Biochemist: The target is a DUF3168 domain-containing protein from Micromonosporaceae.

Its sequence is: MAQTTARNPVNAVQKAIVTTLRADGALSGMLPGGVHDEPPERITGDYLRLGDHLSTPDNTMTTFGRQITTTLHVWTKSEGNKRGQDIANRVIELLDHKPAALDVDGHKIVIIRCEFDQALRDPNPLWRHHVIRFRINTEQED

The starting nanobody is: QVQLQESGGGLVQAGGSLRLSCAASGSLSRYNVVGWYRQAPGKQREFVAISILQLGEAAGSVKGRFTISRDNAKNTVYLQMNSLEPEDTAVYYCNVQNRKPSYWGQGTQVTVSA

In silico complex, binder last:
Amino acid sequence: MAQTTARNPVNAVQKAIVTTLRADGALSGMLPGGVHDEPPERITGDYLRLGDHLSTPDNTMTTFGRQITTTLHVWTKSEGNKRGQDIANRVIELLDHKPAALDVDGHKIVIIRCEFDQALRDPNPLWRHHVIRFRINTEQED
Amino acid sequence: QVQLQESGGGLVQAGGSLRLSCAASGSLSRYNVVGWYRQAPGKQREFVAISILQLGEAAGSVKGRFTISRDNAKNTVYLQMNSLEPEDTAVYYCNVQNRKPSYWGQGTQVTVSA
């Protein structure tokens, strides 16, 4: 068998996250501003965007893999933190410990887990800001 | 309780660069979230960059130009600001937080001239 070159699936993983989150009706109903990798200049409703990510090699003796850390940002115009927390809880419900939720051609999602979530104290009185951090381990299949 | 002191601000021409530093009086490793915010005259303080568990990112308006980093061994947070524009003129504040009350620095002025 020809030897395969290790690949970094991080962009495909980011796309898979966006696809999964956009496909959920309950989450879409809570996010009139949508789910974005690159948000438009002006967003008029509550929204979620993908933040930056880190992808590092995580090989076994027989497989190529990546350890991916990614942050999701929820922005809401609401009184208090309840709406942002409800959105964050739904995102965690959709992704946490659910590797089958992400479809990435040529790579197995070994685990996806929430490592961190917090309402941030933002001095802007118009917007609330929640962050959700996921750790995602992948194994290359080909 | 931690005290934060920003430094590195000043006057710079458009297109230039600055590196802000934020020295903490105690261990930064106790705080999962560190960040930079800014307040321009007549505007509300706004998010600029955040570092969560050593992974940082910048706000969309400054993405690709500003980079946050932290060095827990030196108890210091940095903001590297490149390709500065006059609209970046503001007082920049360092912030650390957990679920308990957050702590803020006193700010450092950045002025970008045309």
């Amino acid at each position: 068998m020809a030897q395969t070159t290790a690949r970094n699936p991080v962009n495909a993983v980011q796309k898979a996250i966006v696809t999964t989150l956009r496909a959920d009706g309950a989450l879409s109903g809570m996010l009139p501003g949508g789910v974005h990798d690159e948000p438009p200049e002006r967003i008029t409703g509550d929204y979620l965007r993908l933040g930056d990510h880190l992808s590092t090699p995580d090989n076994t003796m027989t497989t190529f893999g990546r350890q991916i850390t990614t942050t999701l940002h929820v922005w809401t115009k609401s009184e208090g933190n309840k709406r942002g927390q409800d959105i964050a809880n739904r995102v965690i419900e959709l992704l946490d410990h659910k590797p089958a939720a992400l479809d990435v051609d040529g790579h197995k999602i070994v685990i996806i887990r929430c490592e961190f979530d917090q309402a941030l104290r933002d001095p802007n009185p118009l917007w609330r800001h929640h962050v959700i951090r996921f750790r995602i381990n992948t194994e290359q299949e080909d | 309780q931690v005290q934060l002191q920003e430094s590195g601000g000043g006057l710079v021409q458009a297109g230039g660069s600055l590196r802000l530093s934020c020295a903490a009086s105690g261990s930064l490793s106790r705080y999962n979230v560190v960040g930079w915010y800014r307040q321009a005259p007549g505007k509300q303080r706004e998010f600029v960059a955040i570092s969560i568990l050593q992974l940082g990112e910048a706000a969309g308006s400054v993405k690709g130009r500003f980079t946050i980093s932290r060095d827990n061994a030196k108890n210091t947070v940095y903001l590297q600001m490149n390709s500065l524009e006059p609209e970046d003129t503001a007082v920049y504040y360092c912030n650390v937080q957990n679920r308990k009350p957050s702590y803020w620095g006193q700010g450092t002025q950045v002025t970008v001239s045309a």

Structural biologist: All the structures and outcomes here come from computation rather than experiment.

Biochemist: Numbering sequentially along each chain, the first trial puts threonine in place of the binder's Val33, in CDR1. What happens?

Structural biologist: It scores below the starting design, which remains our reference, the best so far. Val33 rests against target Phe116 and Leu120. Threonine is similar in size but brings a hydroxyl, probably unwelcome on that hydrophobic patch, though the variant has no reliable pose to show it.

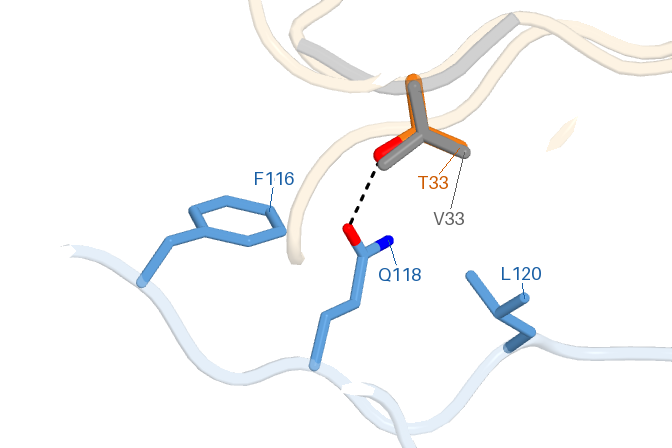
Threonine in place of Val33 near target Phe116, Gln118 and Leu120, with the old side chain gray, the new one orange and target residues blue. Throughout, dashed lines are the polar contacts of just the one model drawn; the text counts only contacts that most of the models share.

Biochemist: What about valine, serine and phenylalanine in place of Ile50, Ile52 and Leu53, in CDR2?

Structural biologist: The combination is predicted to be very damaging. Ile50 contacts target Leu120, and Leu53 meets target Phe116. Ile52 lies against target Phe116, Val131 and Arg133, with a backbone hydrogen bond to that arginine. Small, polar serine may leave this surface uncovered, but the new contacts are uncertain and no substitution is isolated.

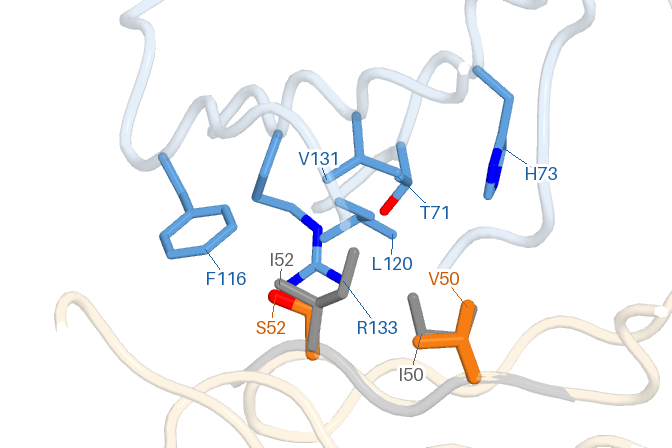
Serine and valine in place of Ile52 and Ile50, overlaid on the earlier pose near target Phe116, Leu120 and Val131.

Biochemist: And glycine in place of Glu57 in CDR2, with arginine and valine in place of Lys100 and Pro101 in CDR3?

Structural biologist: This outperforms the reference in silico, and all three substitutions carry forward. Glycine gives up glutamate's hydrogen bonds to target His73 and the Asp52 backbone, but removes a negative charge beside that aspartate. Where Lys100 only grazes target Arg121, Arg100 makes a backbone hydrogen bond to it, as does binder Arg99. Binder Ser102 now leans on Arg121 too, and Val101 brushes it. That closer fit may outweigh the contacts that framework Tyr37 and Arg45 lose with target Pro123.

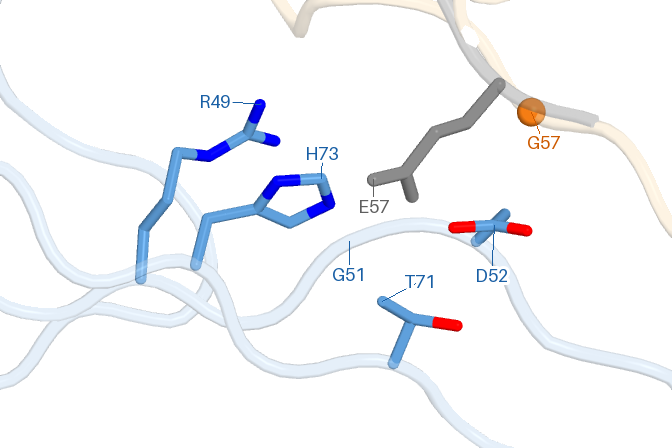
Glycine in place of Glu57, near target Gly51, Asp52 and His73.

Biochemist: How does the binder fare with leucine in place of Ile52 and arginine in place of Gly57?

Structural biologist: It underperforms the reference in silico, and its placement is uncertain. Leucine branches differently and may fit less well against target Phe116 and Val131. Alternatively, arginine may be too bulky where glycine just skims target Asp52, despite its complementary charge.

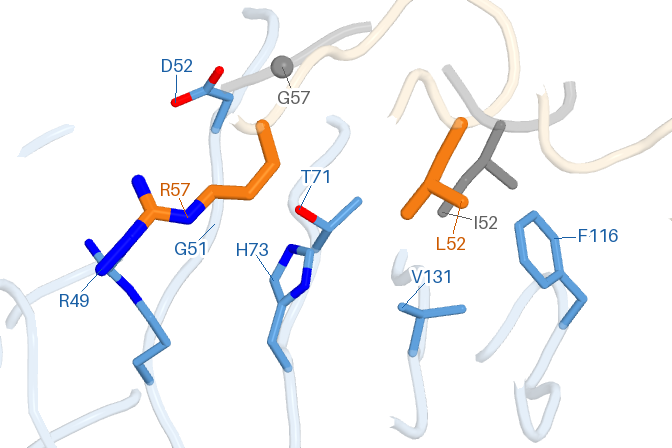
Leucine and arginine in place of Ile52 and Gly57, near target Asp52, His73, Phe116 and Val131.

Biochemist: What comes of glycine in place of Leu55 in CDR2 and glutamate in place of Gln97 in CDR3?

Structural biologist: The pair scores far below the reference. Leu55 contacts target Leu54, Thr69 and Arg133, while Gln97 lies against target Leu120 and hydrogen-bonds to the Arg121 backbone. Glycine removes a side chain and may loosen the loop, and charged glutamate cannot donate a hydrogen bond as the amide can. Without a dependable pose, either explanation is tentative.

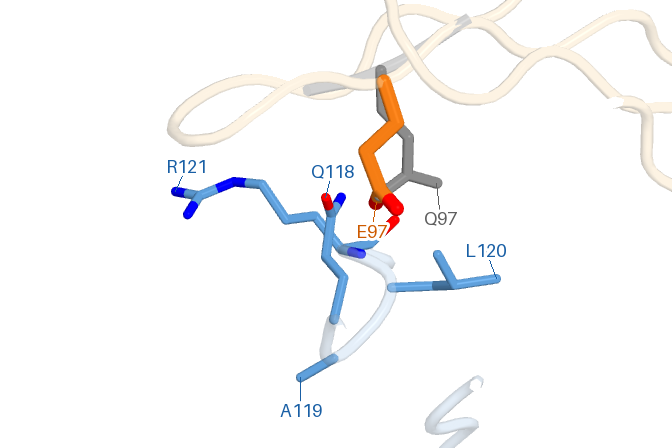
Glutamate in place of Gln97, overlaid on the earlier pose near target Gln118, Leu120 and Arg121.

Biochemist: Suppose the binder has glutamate back in place of Gly57, with nothing else changed.

Structural biologist: That is predicted to be neutral, so the reference keeps glycine. The hydrogen bonds to target His73 and the Asp52 backbone return, perhaps offset by repulsion from that aspartate, and framework Phe47 loses contact with target His129. This suggests that the earlier gain owes more to the CDR3 pair than to glycine.

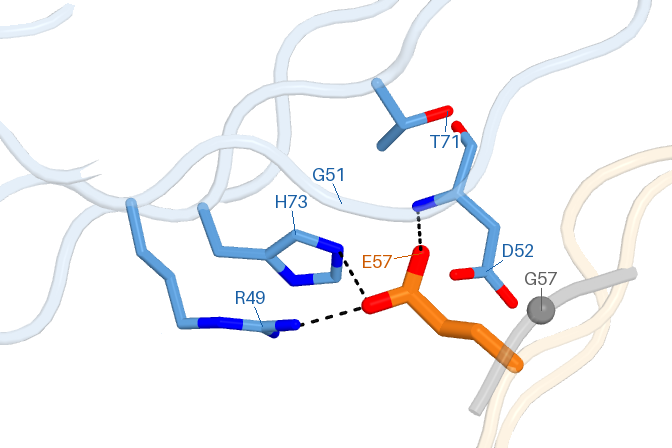
Glutamate in place of Gly57, near target Arg49, Asp52 and His73.

Biochemist: What about phenylalanine in place of the binder's Ile52, with arginine in place of Gly57?

Structural biologist: It is predicted to be strongly deleterious, and no trustworthy arrangement emerges. Arg57 also accompanies Leu52 in the earlier, milder loss, so the extra damage points to phenylalanine. Its ring is plausibly too large for the space isoleucine fills among target Phe116, Val131 and Arg133.

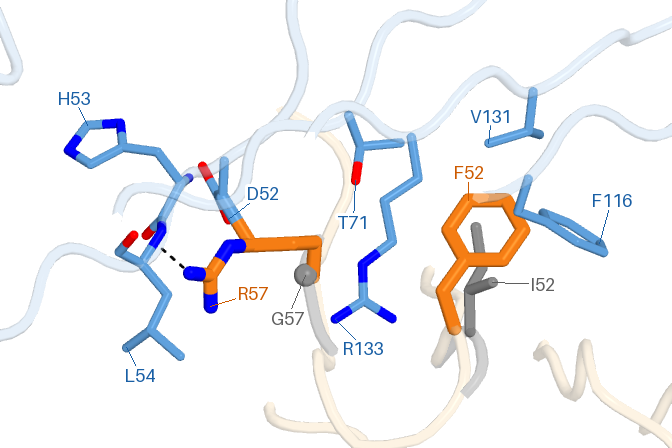
Phenylalanine and arginine in place of Ile52 and Gly57, near target Asp52, Phe116, Val131 and Arg133.

Biochemist: The next trial puts histidine, phenylalanine and aspartate in place of Val33, Ile50 and Val101, one in each CDR. How does it compare?

Structural biologist: It underperforms by a wide margin in silico. In the reference, Val33 meets target Phe116 and Leu120, Ile50 lightly touches target His73, Leu120 and Val131, and Val101 grazes target Arg121. The new rings might crowd the surface around Leu120, but the variant cannot be placed reliably, and aspartate could contribute too.

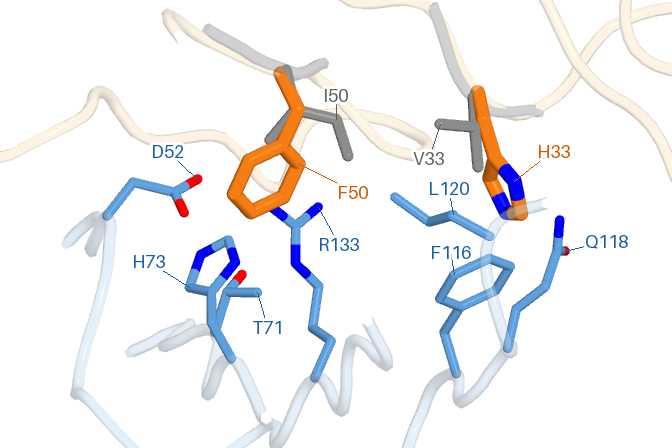
Histidine and phenylalanine in place of Val33 and Ile50, overlaid on the earlier pose near target His73, Phe116 and Leu120.

Biochemist: And threonine in place of the binder's Gly57, with lysine in place of Arg99 in CDR3?

Structural biologist: That scores about level with the reference, and neither is kept. Thr57 gains a hydrogen bond to target His73, while framework Lys63 comes near the similarly charged target Arg49. Lys99 preserves arginine's contacts with target Asp117, Gln118 and Arg121, so either long, basic side chain seems to serve.

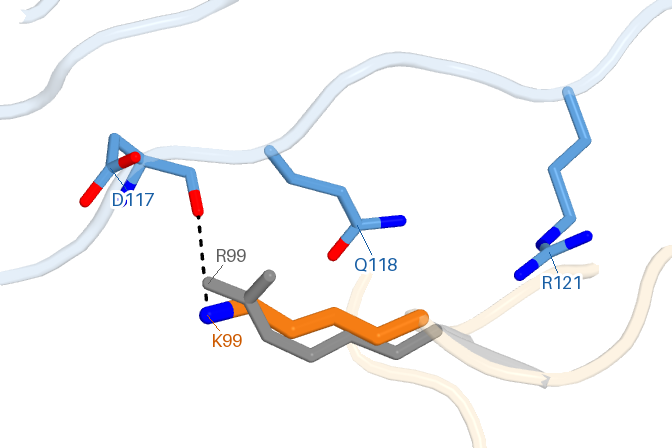
Lysine in place of Arg99, near target Asp117, Gln118 and Arg121.

Biochemist: What if CDR2 has glutamine, valine and histidine in place of Ile52, Leu53 and Gly57?

Structural biologist: The set is predicted to be severely damaging, with no clear docking geometry. Ile52 and Leu53 both cover target Phe116, so a polar amide and a shorter side chain could weaken that packing. Histidine adds bulk near target Asp52, and its share cannot be separated.

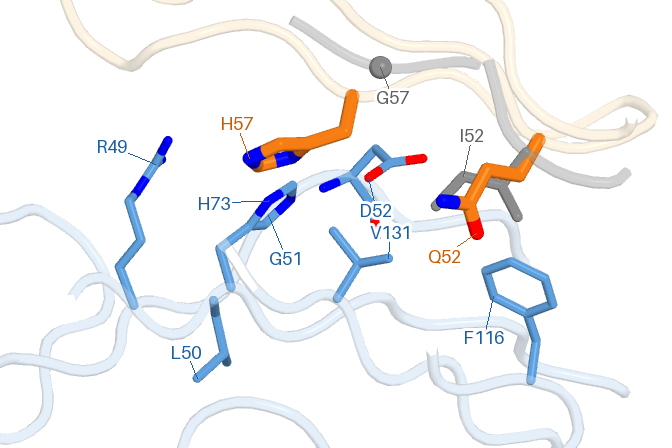
Glutamine and histidine in place of Ile52 and Gly57, overlaid on the earlier pose near target Asp52, His73 and Phe116.

Biochemist: How about glutamine alone in place of the binder's Leu55?

Structural biologist: It scores above the reference and replaces it. Gln55 only skims target Thr69 and Arg133, losing leucine's packing and backbone hydrogen bond. Elsewhere, binder Leu53 gains contact with target Glu115 and binder Gln97 hydrogen-bonds to target Gln118, although framework Gln44 leaves target Leu126. The local contacts don't explain the gain, which may come from the binder settling differently.

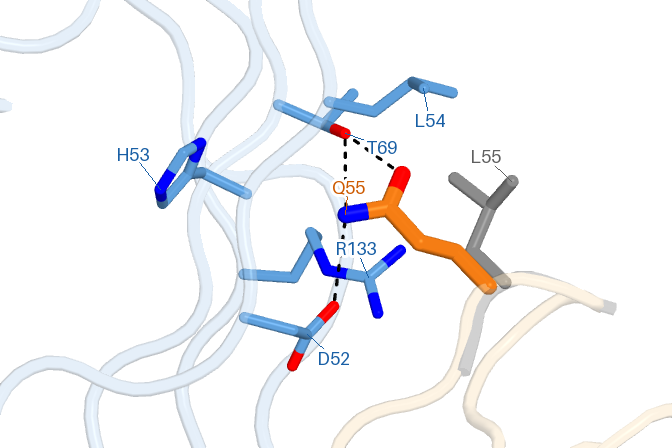
Glutamine in place of Leu55, near target Leu54, Thr69 and Arg133.

Biochemist: And tyrosine in place of the binder's Leu53?

Structural biologist: That substitution is predicted to be highly deleterious. Tyrosine still meets target Phe116 but loses leucine's contact with Glu115, and binder Ile50 no longer sits against target Leu120. The larger, rigid ring may shift CDR2 away from its close fit.

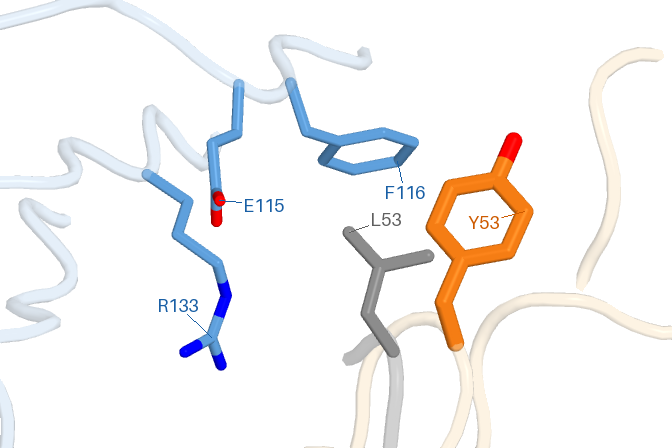
Tyrosine in place of Leu53, near target Glu115, Phe116 and Arg133.

Biochemist: What does the binder do with arginine in place of Leu53 and histidine in place of Gly57?

Structural biologist: It scores far below the reference. Arginine could in principle pair with target Glu115, but there is no convincing pose to support that. Losing leucine's nonpolar fit against target Phe116 may be costly, as may the histidine near target Asp52.

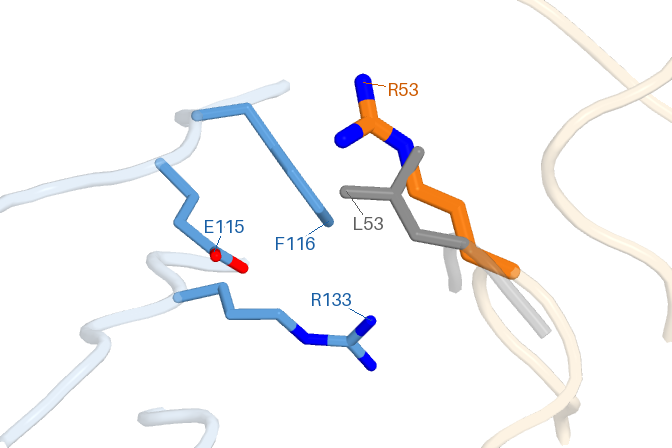
Arginine in place of Leu53, near target Glu115, Phe116 and Arg133.

Biochemist: And arginine in place of Leu53 with asparagine in place of Ser102, in CDR3?

Structural biologist: This also underperforms heavily in silico, leaving the contacts unresolved. Asparagine could disturb serine's contact with target Arg121. Still, Arg53 is common to both losses, and together with the tyrosine result it suggests that the patch at target Phe116 prefers leucine.

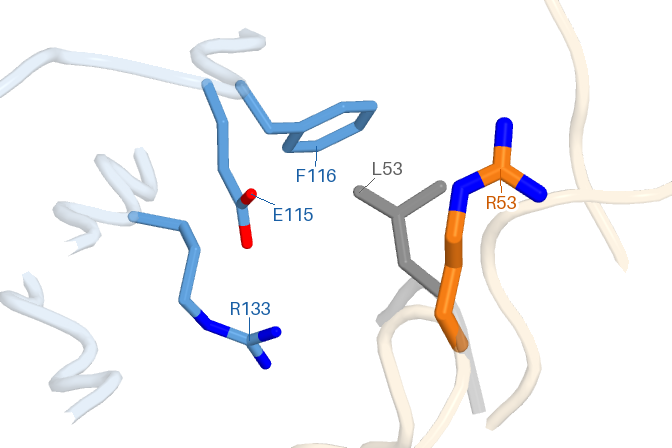
Arginine in place of Leu53, overlaid on the earlier pose near target Glu115, Phe116 and Arg133.

Biochemist: What about alanine in place of Val34 in CDR1, with glutamate in place of Gly57?

Structural biologist: The pair is predicted to be beneficial, giving a new reference. Glu57 hydrogen-bonds to target His73 and the Asp52 backbone, and framework Lys63 gains a salt bridge to that aspartate, possibly easing the repulsion between the acids. Neither valine nor alanine at binder position 34 steadily touches the target, so any effect there is presumably indirect. Glutamate alone is neutral in the earlier Leu55 design, so the gain may depend on Ala34 or on having Gln55.

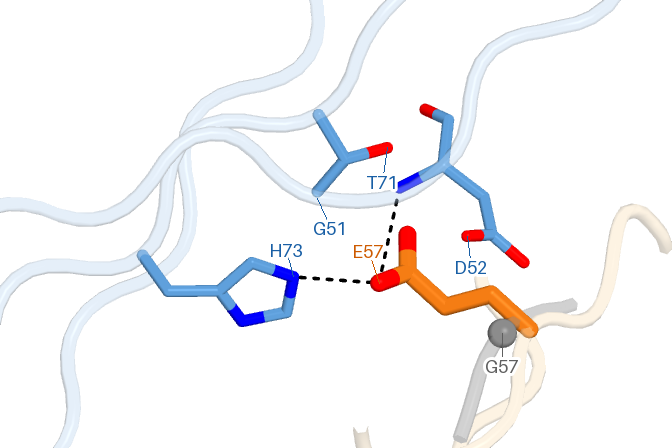
Glutamate in place of Gly57, near target Gly51, Asp52, Thr71 and His73.

Biochemist: Which design is best overall?

Structural biologist: The one from that last trial: QVQLQESGGGLVQAGGSLRLSCAASGSLSRYNVAGWYRQAPGKQREFVAISILQQGEAAGSVKGRFTISRDNAKNTVYLQMNSLEPEDTAVYYCNVQNRRVSYWGQGTQVTVSA

It scores far above the start, with a confidently predicted interface. It carries Ala34, Gln55, Arg100 and Val101, with the original Glu57 restored. Here Gln55 lies against target Leu54 and Arg133, hydrogen-bonds to Thr69, and recovers the backbone bond to Arg133.

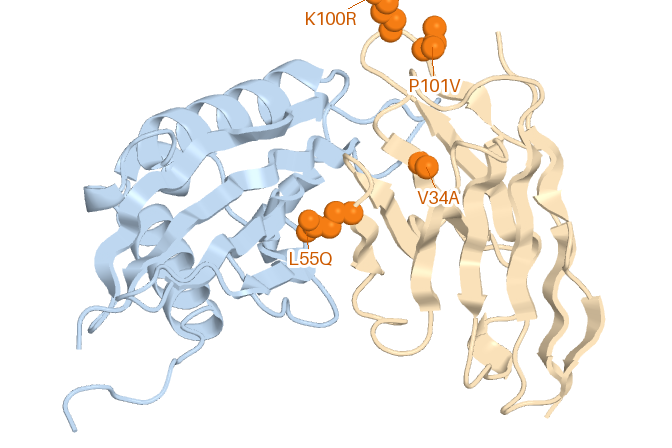
The whole final complex, with the target pale blue, the binder pale orange and side chains that differ from the start as orange spheres.

Biochemist: So what does this target want from a binder?

Structural biologist: The predictions favor aliphatic side chains over target Phe116, Leu120 and Val131, supplied by binder Val33, Ile50, Ile52 and Leu53. Single substitutions support Val33 and Leu53, while the evidence for the isoleucines comes from combinations.

Around that center they favor hydrogen bonding. Gln97 and the CDR3 backbone engage target Gln118 and Arg121, with arginine or lysine at binder position 99. Binder Gln55 reaches target Thr69, and binder Glu57 reaches target His73 with framework Lys63 nearby, though glycine or threonine also appears tolerated at 57.

They disfavor aromatic, polar or charged replacements in the hydrophobic center. Designs with arginine or histidine at binder position 57, or with Gly55 and Glu97 together, also score lower, although none of those substitutions is tested alone.